The target is acylphosphatase from Aerococcus.

Target sequence: MLTSKIQVQGRVQGVGFRFHVTRLANKLQLTGTVKNESDGSVTIQLQANEAQREHFITELQDPKNIPYARIDQLSVTEEKDLPAMHDFHPIY

Starting minibinder sequence: SGLVVDYEELKGLNPDQREEVVEVYLNIDEREVDRVRNERQLERLVRRTARKAIRILEKDPGIKLSKGDKEDIFDVVYALIYLEIERLRQ

Backbone model:
Amino acid sequence: MLTSKIQVQGRVQGVGFRFHVTRLANKLQLTGTVKNESDGSVTIQLQANEAQREHFITELQDPKNIPYARIDQLSVTEEKDLPAMHDFHPIY
Amino acid sequence: SGLVVDYEELKGLNPDQREEVVEVYLNIDEREVDRVRNERQLERLVRRTARKAIRILEKDPGIKLSKGDKEDIFDVVYALIYLEIERLRQ
Repeated sequence: MLTSKIQVQGRVQGVGFRFHVTRLANKLQLTGTVKNESDGSVTIQLQANEAQREHFITELQDPKNIPYARIDQLSVTEEKDLPAMHDFHPIY
Repeated sequence: SGLVVDYEELKGLNPDQREEVVEVYLNIDEREVDRVRNERQLERLVRRTARKAIRILEKDPGIKLSKGDKEDIFDVVYALIYLEIERLRQ
């Protein structure tokens, strides 16, 4: 499945962000993971086609979906074909 | 009454890798949860509850919590309280 690596920077750690990313992905019926990085960023691995990914990114940047987080920068840094995942879950 | 958090599950470690398992009892009053009406009240409850969980865990001399561990605990507690609010309001 086409898998996009999305890097997110801002106030995104310790603010419930991974929970809200997970809820959005599940609402959109997308699979993948979300993980905090040691540099303060968040990495999302999203299994989606281009249209689904664009919709997810648009919804994620709506402040109503991330009430305490602030996204300062978001980029798709890598796309590759990975085995299908069975859910979307946070990594702690 | 309380929420039980296994520290090793919080860190994503499977049971075969665990040296110790620490139970964290989070005694959250359902009335306090049900009174949350906005994001500020939610954050305040989550942060207070997460601080309680951290204090309980840090009493164990075998546990050292990094800044990243505390951020993980916050997000787990956030999820638990958020979902409990949804359950109470269905």

All structures and binding effects described here are computed, and none is measured.

The first variant, E71→A, is expected to be a stronger binder than the starting design. On the binder's helix 5, E71 lies against the target's loop residues Q13 and G14, whereas alanine only grazes target G14, R18 and N36. No substantial contact is added, so the benefit may come from removing a carboxylate that sits against the loop without a charged partner. This variant becomes the parent, the design on which further mutations are made.

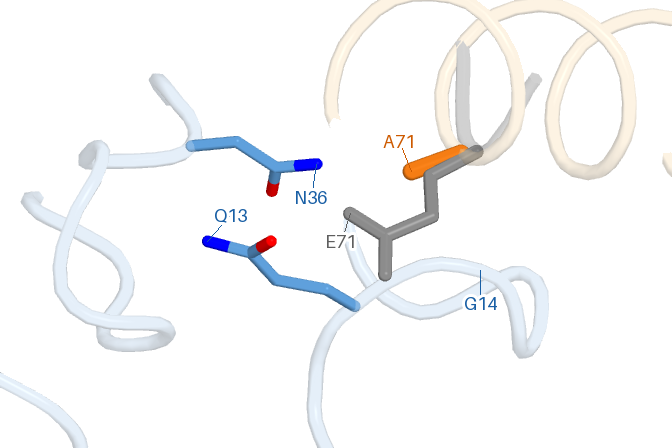
E71→A beside target Q13, G14 and N36, with the old side chain in gray, the new one in orange and target residues in blue. Only one of the repeated predictions is pictured each time, with dashes for its possible hydrogen bonds; the text follows the consensus of the predictions, so the two can differ.

With Y78→Q, also on helix 5, we expect a much weaker binder than the parent. The tyrosine covers target G16, F19 and H20, where a loop runs into a helix, and hydrogen bonds to H20. With glutamine, the binder cannot be placed reliably on the target. An amide can still hydrogen bond, but it probably cannot replace the broad, rigid surface of the ring.

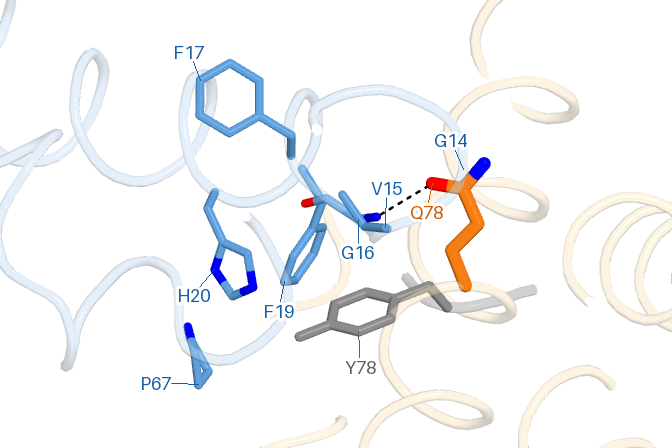
Y78→Q with target G14 through F17, F19, H20 and P67.

The combination E39→K + A71→L + Y78→F is predicted to bind much more weakly. On helix 4, K39 retains the glutamate's contacts with target P67 and Y68, including a backbone hydrogen bond to Y68, while L71 reaches target Q13. F78 keeps the tyrosine's neighbours and adds target V15 and Y68, but has no hydroxyl to bond with H20. That lost bond is a plausible cause, although its effect cannot be separated from the charge reversal at 39 or the larger residue at 71.

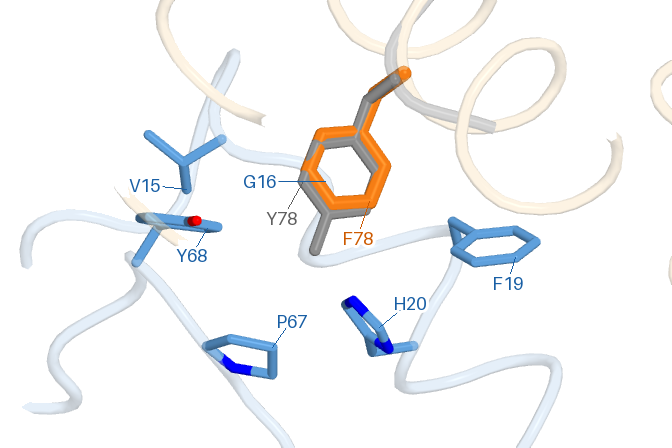
Y78→F among target V15, G16, F19, H20, P67 and Y68.

Y78→N is expected to give a far weaker binder. The ring's contacts with target G16, F19 and H20 give way to a complex too uncertain to interpret. Asparagine is shorter than glutamine and presumably no better able to span this surface, so the parent keeps its tyrosine.

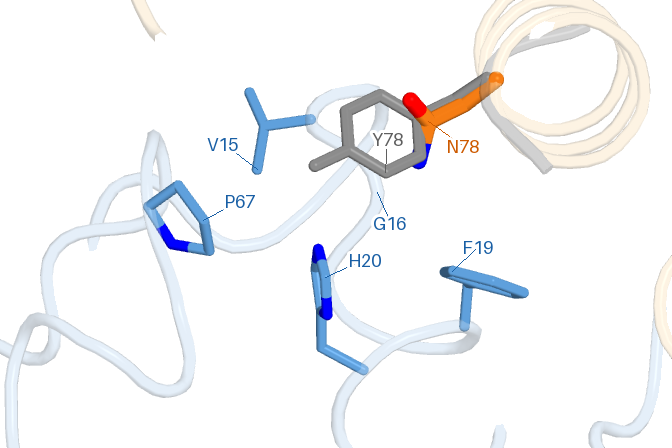
Y78→N, laid onto the parent's pose, with target V15, G16, F19, H20 and P67.

On helix 4, E43→M yields what is expected to be a stronger binder. In the parent, the glutamate forms a salt bridge with target R11 and touches target Y68. Methionine gives up the bridge but reaches both Y68 and V15, suggesting that this patch is better served by a flexible nonpolar side chain. Elsewhere, binder D75 gains contact with target G14 and a hydrogen bond to its backbone, and binder Y78 meets V15. Binder R47 also no longer sits close to the like charge of R11. M43 is carried forward alongside A71.

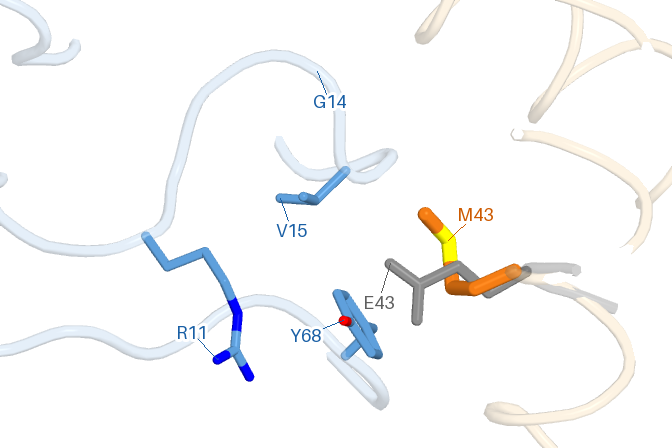
E43→M with target R11, G14, V15 and Y68.

E9→Q + E20→A + F74→K is also expected to be a stronger binder. On helix 1, E9 hardly reaches target F19, but Q9 rests against it, and a neutral amide may be easier to accommodate beside that ring. Binder position 20, on helix 2, has no lasting target contact in either form. On helix 5, K74 touches target G14 as the phenylalanine does, and nearby binder V76 gains contact with target Y92. This comparison cannot apportion the credit, and all three mutations pass into the new parent.

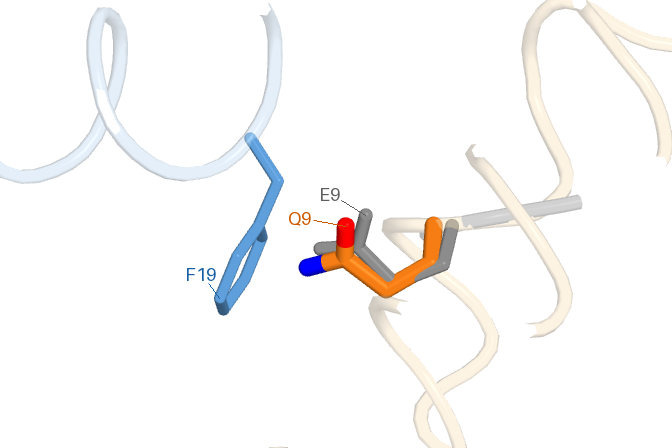
E9→Q next to target F19.

Y82→F leaves predicted binding about where it is. Either ring at this helix 5 position lies against F19 and H20 on the target's helix, so the hydroxyl appears to contribute little. With no clear gain, the parent retains Y82.

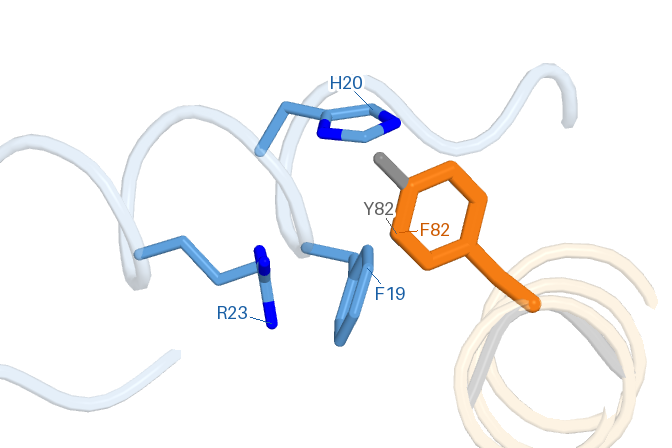
Y82→F facing target F19, H20 and R23.

A much weaker binder is expected from A79→K. The alanine, on helix 5, sits against target F19. Lysine keeps that contact and even adds a hydrogen bond to target Y92, but binder Q9 loses its hold on F19. A long, charged side chain probably crowds a spot suited to a methyl group, and the new bond may not repay the cost of drawing its charge out of water.

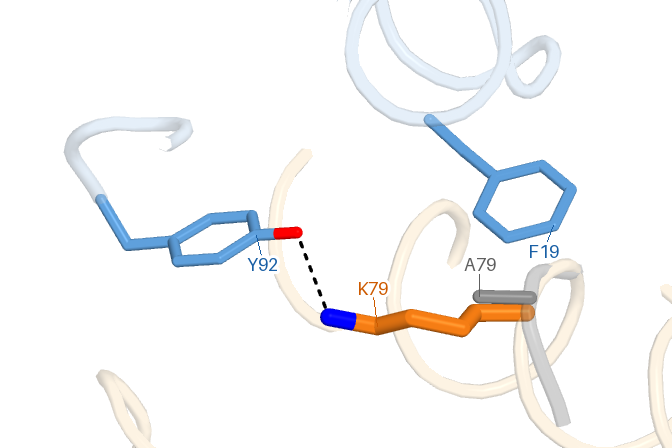
A79→K with target F19 and Y92.

Restoring the starting residue with K74→F is expected to make a weaker binder. Phenylalanine touches target V15 as well as G14, but binder D75 loses its contact and backbone hydrogen bond with G14 and leans on target G16 instead. Binder Q9 also parts from target F19. This isolates K74 as a useful member of the earlier triple mutation, perhaps because it lets D75 settle more favorably against the loop. K74 stays.

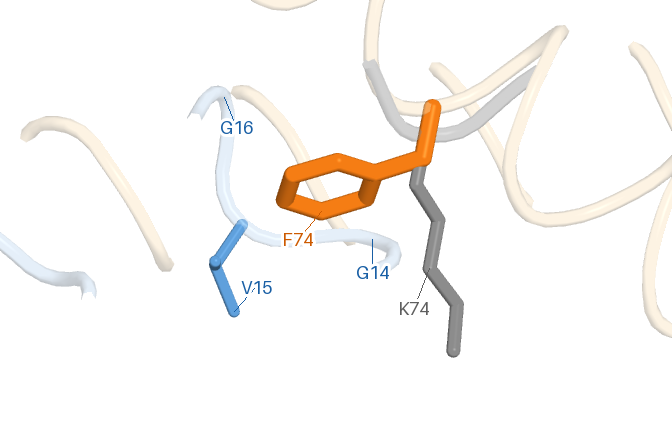
K74→F along target G14, V15 and G16.

For A71→E + D72→M + Y82→F, the expectation is a binder about as strong as the parent, though in a shifted pose. On helix 5, M72 keeps the aspartate's contact with target Y92 but loses its salt bridge to target R18. E71, replacing an alanine that hardly meets the target, takes over that bridge and also touches Y92. F82 adds target P67 and Y68 to its contacts with F19 and H20.

In this pose, binder E39 trades target P67 for a salt bridge to R11, and binder L42 replaces M43 against Y68. Binder D75 bonds to Y92, while Q9 leaves F19. Gains and losses seem to cancel, and glutamate may be tolerable at 71 here because it now has a partner. The parent is unchanged.

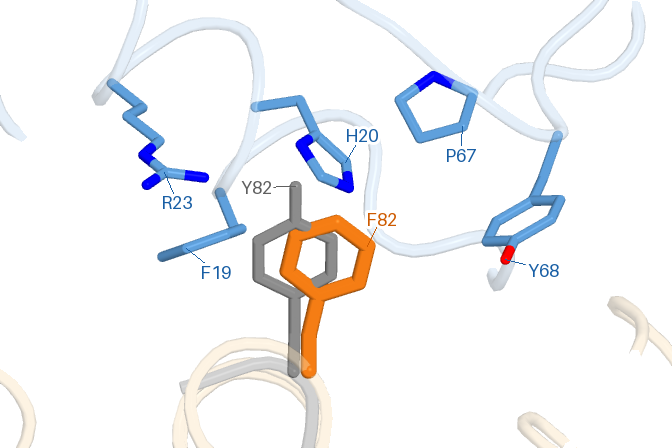
Y82→F in the triple variant, with target F19, H20, R23, P67 and Y68.

M43→I + A71→Q + Y82→I is expected to be a weaker binder. I43 touches target V15 and Y68 just as methionine does, and Q71 settles against target Q13, which alanine only brushes. I82 keeps target F19 but loses H20. The contact of binder Q9 with F19 and the hydrogen bond from binder R47 to Y68 also disappear. Any of the three mutations could contribute, and none is kept.

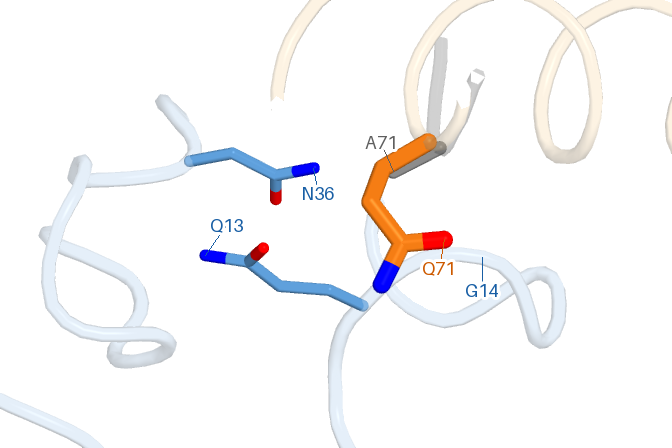
A71→Q near target Q13, G14 and N36.

V33→L, on helix 3, makes no appreciable difference to expected binding. Neither valine nor leucine is in steady contact with the target, so this conservative exchange has no direct bearing on the interface. The parent keeps V33.

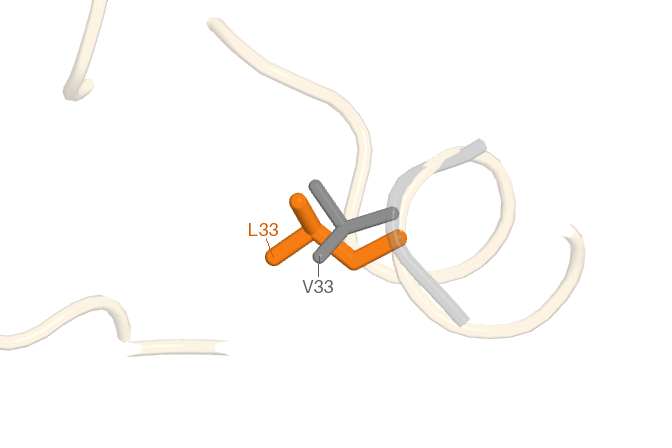
V33→L, with no target residue near enough to be drawn.

On its own, Y82→I is predicted to weaken binding. Tyrosine spans target F19 and H20, whereas isoleucine reaches only F19, and binder Q9 again loses that residue. This mutation could therefore account for at least part of the decline in the triple variant containing it. Since phenylalanine is tolerated, position 82 seems to need the reach and flat face of an aromatic ring, beyond simple hydrophobicity.

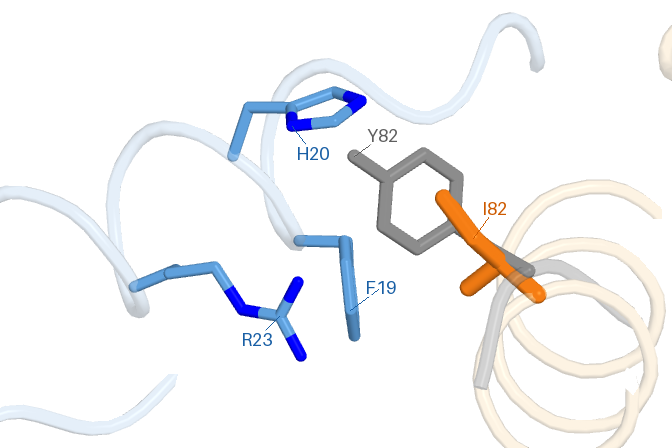
Y82→I opposite target F19, H20 and R23.

Together, Y78→T + A79→Y + Y82→F are expected to produce a far weaker binder. T78 stays with target V15 and G16 and hydrogen bonds to the G14 backbone, but gives up F19 and H20, including the bond to the histidine. Y79 extends the alanine's F19 contact to H20, while F82 leaves F19 and lies against target H20, P67 and Y68.

Around them, binder E39 swaps P67 for a salt bridge to target R11, and binder L42 and D75 gain contacts with Y68 and G16, respectively. Binder R47 loses its bond to Y68, and V76 loses target Y92. The result fits the other variants lacking Y78 and suggests that a tyrosine next door is no substitute, though bulk at 79 may carry its own cost.

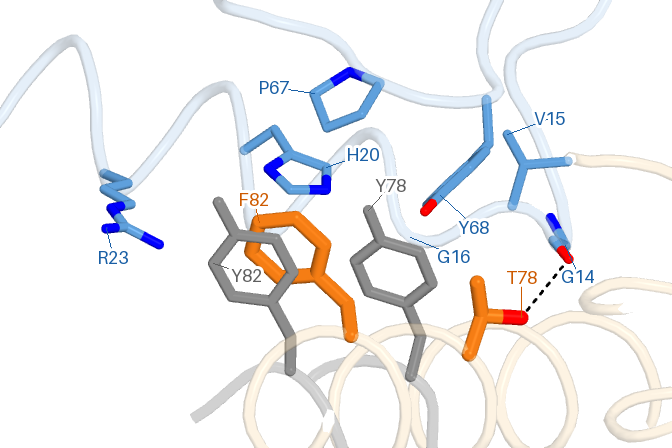
Y78→T + Y82→F with target G14, V15, G16, H20, R23, P67 and Y68.

The E39→N variant is expected to be neither a stronger nor a weaker binder. Asparagine preserves the glutamate's contacts with the target's loop residues P67 and Y68 and adds a hydrogen bond to the P67 backbone. That bond may merely replace one made with water, and the mutation is not adopted.

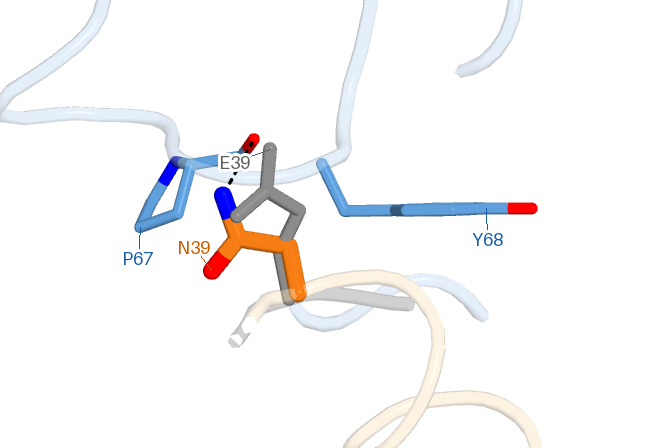
E39→N beside target P67 and Y68.

With E39→V, predicted binding again matches the parent's. Valine rests on the same target residues, P67 and Y68, without any polar group in its side chain. An acid, an amide and a small hydrocarbon all fare alike, so this contact appears to depend little on the choice among them. E39 remains.

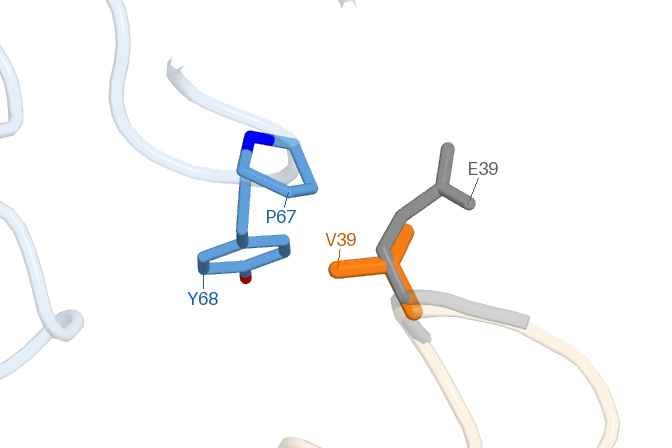
E39→V beside target P67 and Y68.

Toward the end of helix 5, E86→I is expected to give a binder of similar strength. The glutamate's salt bridge with target R23 is reduced to a glancing contact from isoleucine. The bridge seems to be worth little on balance, as is common when water competes for both charges. The parent keeps E86.

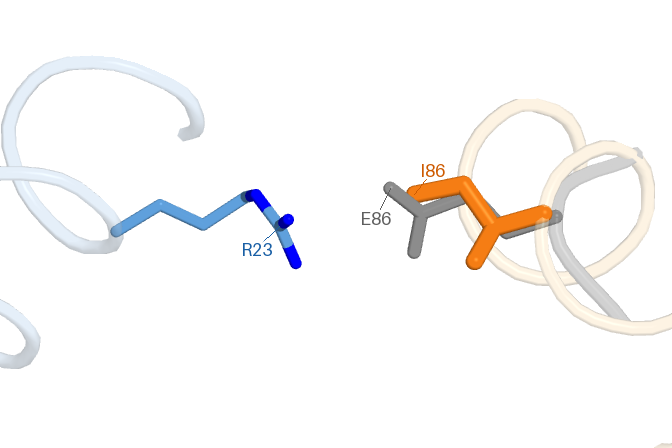
E86→I and target R23.

Lengthening an acid with D72→E has little effect on expected binding. Both residues pair with target R18 and lie against target Y92. Binder K11 gains contact with Y92 as V76 loses it, binder D75 exchanges its R18 salt bridge for a hydrogen bond to target N36, and binder Q9 leaves target F19. The interface apparently absorbs the extra methylene by rearranging, and D72 is retained.

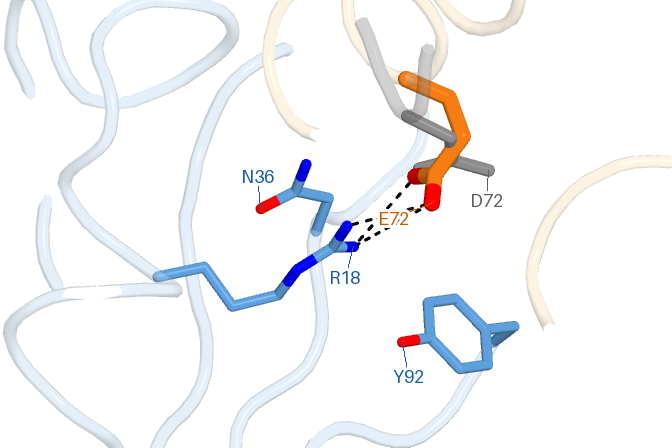
D72→E with target R18, N36 and Y92.

A71→K is expected to bind about as well as the parent. Where alanine only skims the target, lysine lies along Q13 and G14 and hydrogen bonds to Q13, yet these contacts bring no net gain and A71 stays. There is evidently room for a long side chain, which supports the idea that the starting glutamate's drawback is its charge more than its size.

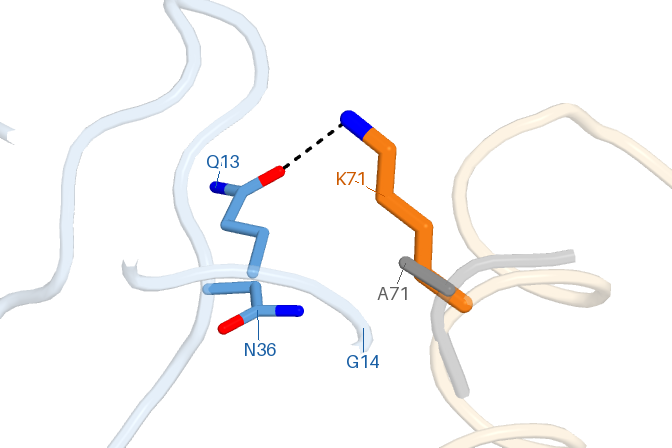
A71→K near target Q13, G14 and N36.

The best design overall is therefore the parent carrying E9→Q + E20→A + E43→M + E71→A + F74→K. It is expected to be a much stronger binder than the starting design, and its interface is modelled with confidence.

Final sequence: SGLVVDYEQLKGLNPDQREAVVEVYLNIDEREVDRVRNERQLMRLVRRTARKAIRILEKDPGIKLSKGDKADIKDVVYALIYLEIERLRQ

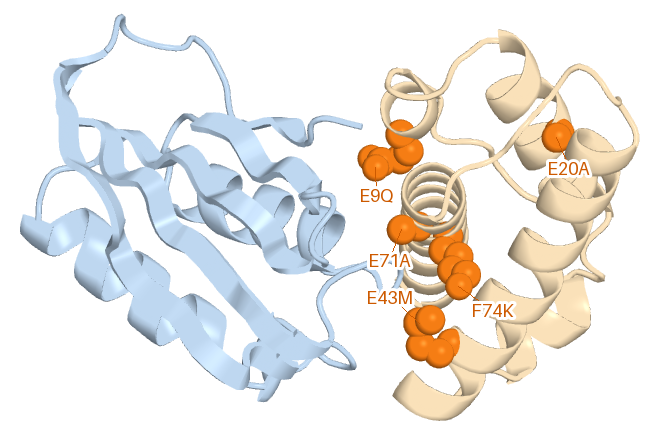
The whole final complex, with the target in pale blue, the binder in pale orange and side chains that differ from the start as orange spheres.

Against this target, the predictions favor a binder whose helix 5 follows the target's G14–G16 loop onto F19 and H20. Binder position 78 prefers tyrosine, which offers both a ring and a hydrogen bond to H20. Position 82 calls for an aromatic residue, with or without the hydroxyl, and alanine suits 79, with binder Q9 and L83 also bordering F19. Binder D75 bonds to the loop backbone and joins D72 in pairing with target R18, although D75 itself is never varied. Nearby, lysine is favored over phenylalanine at 74, and alanine or lysine suits 71. On helix 4, methionine at 43 provides a nonpolar partner for target V15 and Y68, while binder positions 39 and 86 tolerate the single mutations tried.

The predictions argue against replacing Y78, putting lysine at 79, trading the ring at 82 for isoleucine, or leaving glutamate at 43 or unpaired at 71. They tend to reward a well-fitted aromatic and nonpolar surface more than an added hydrogen bond or salt bridge.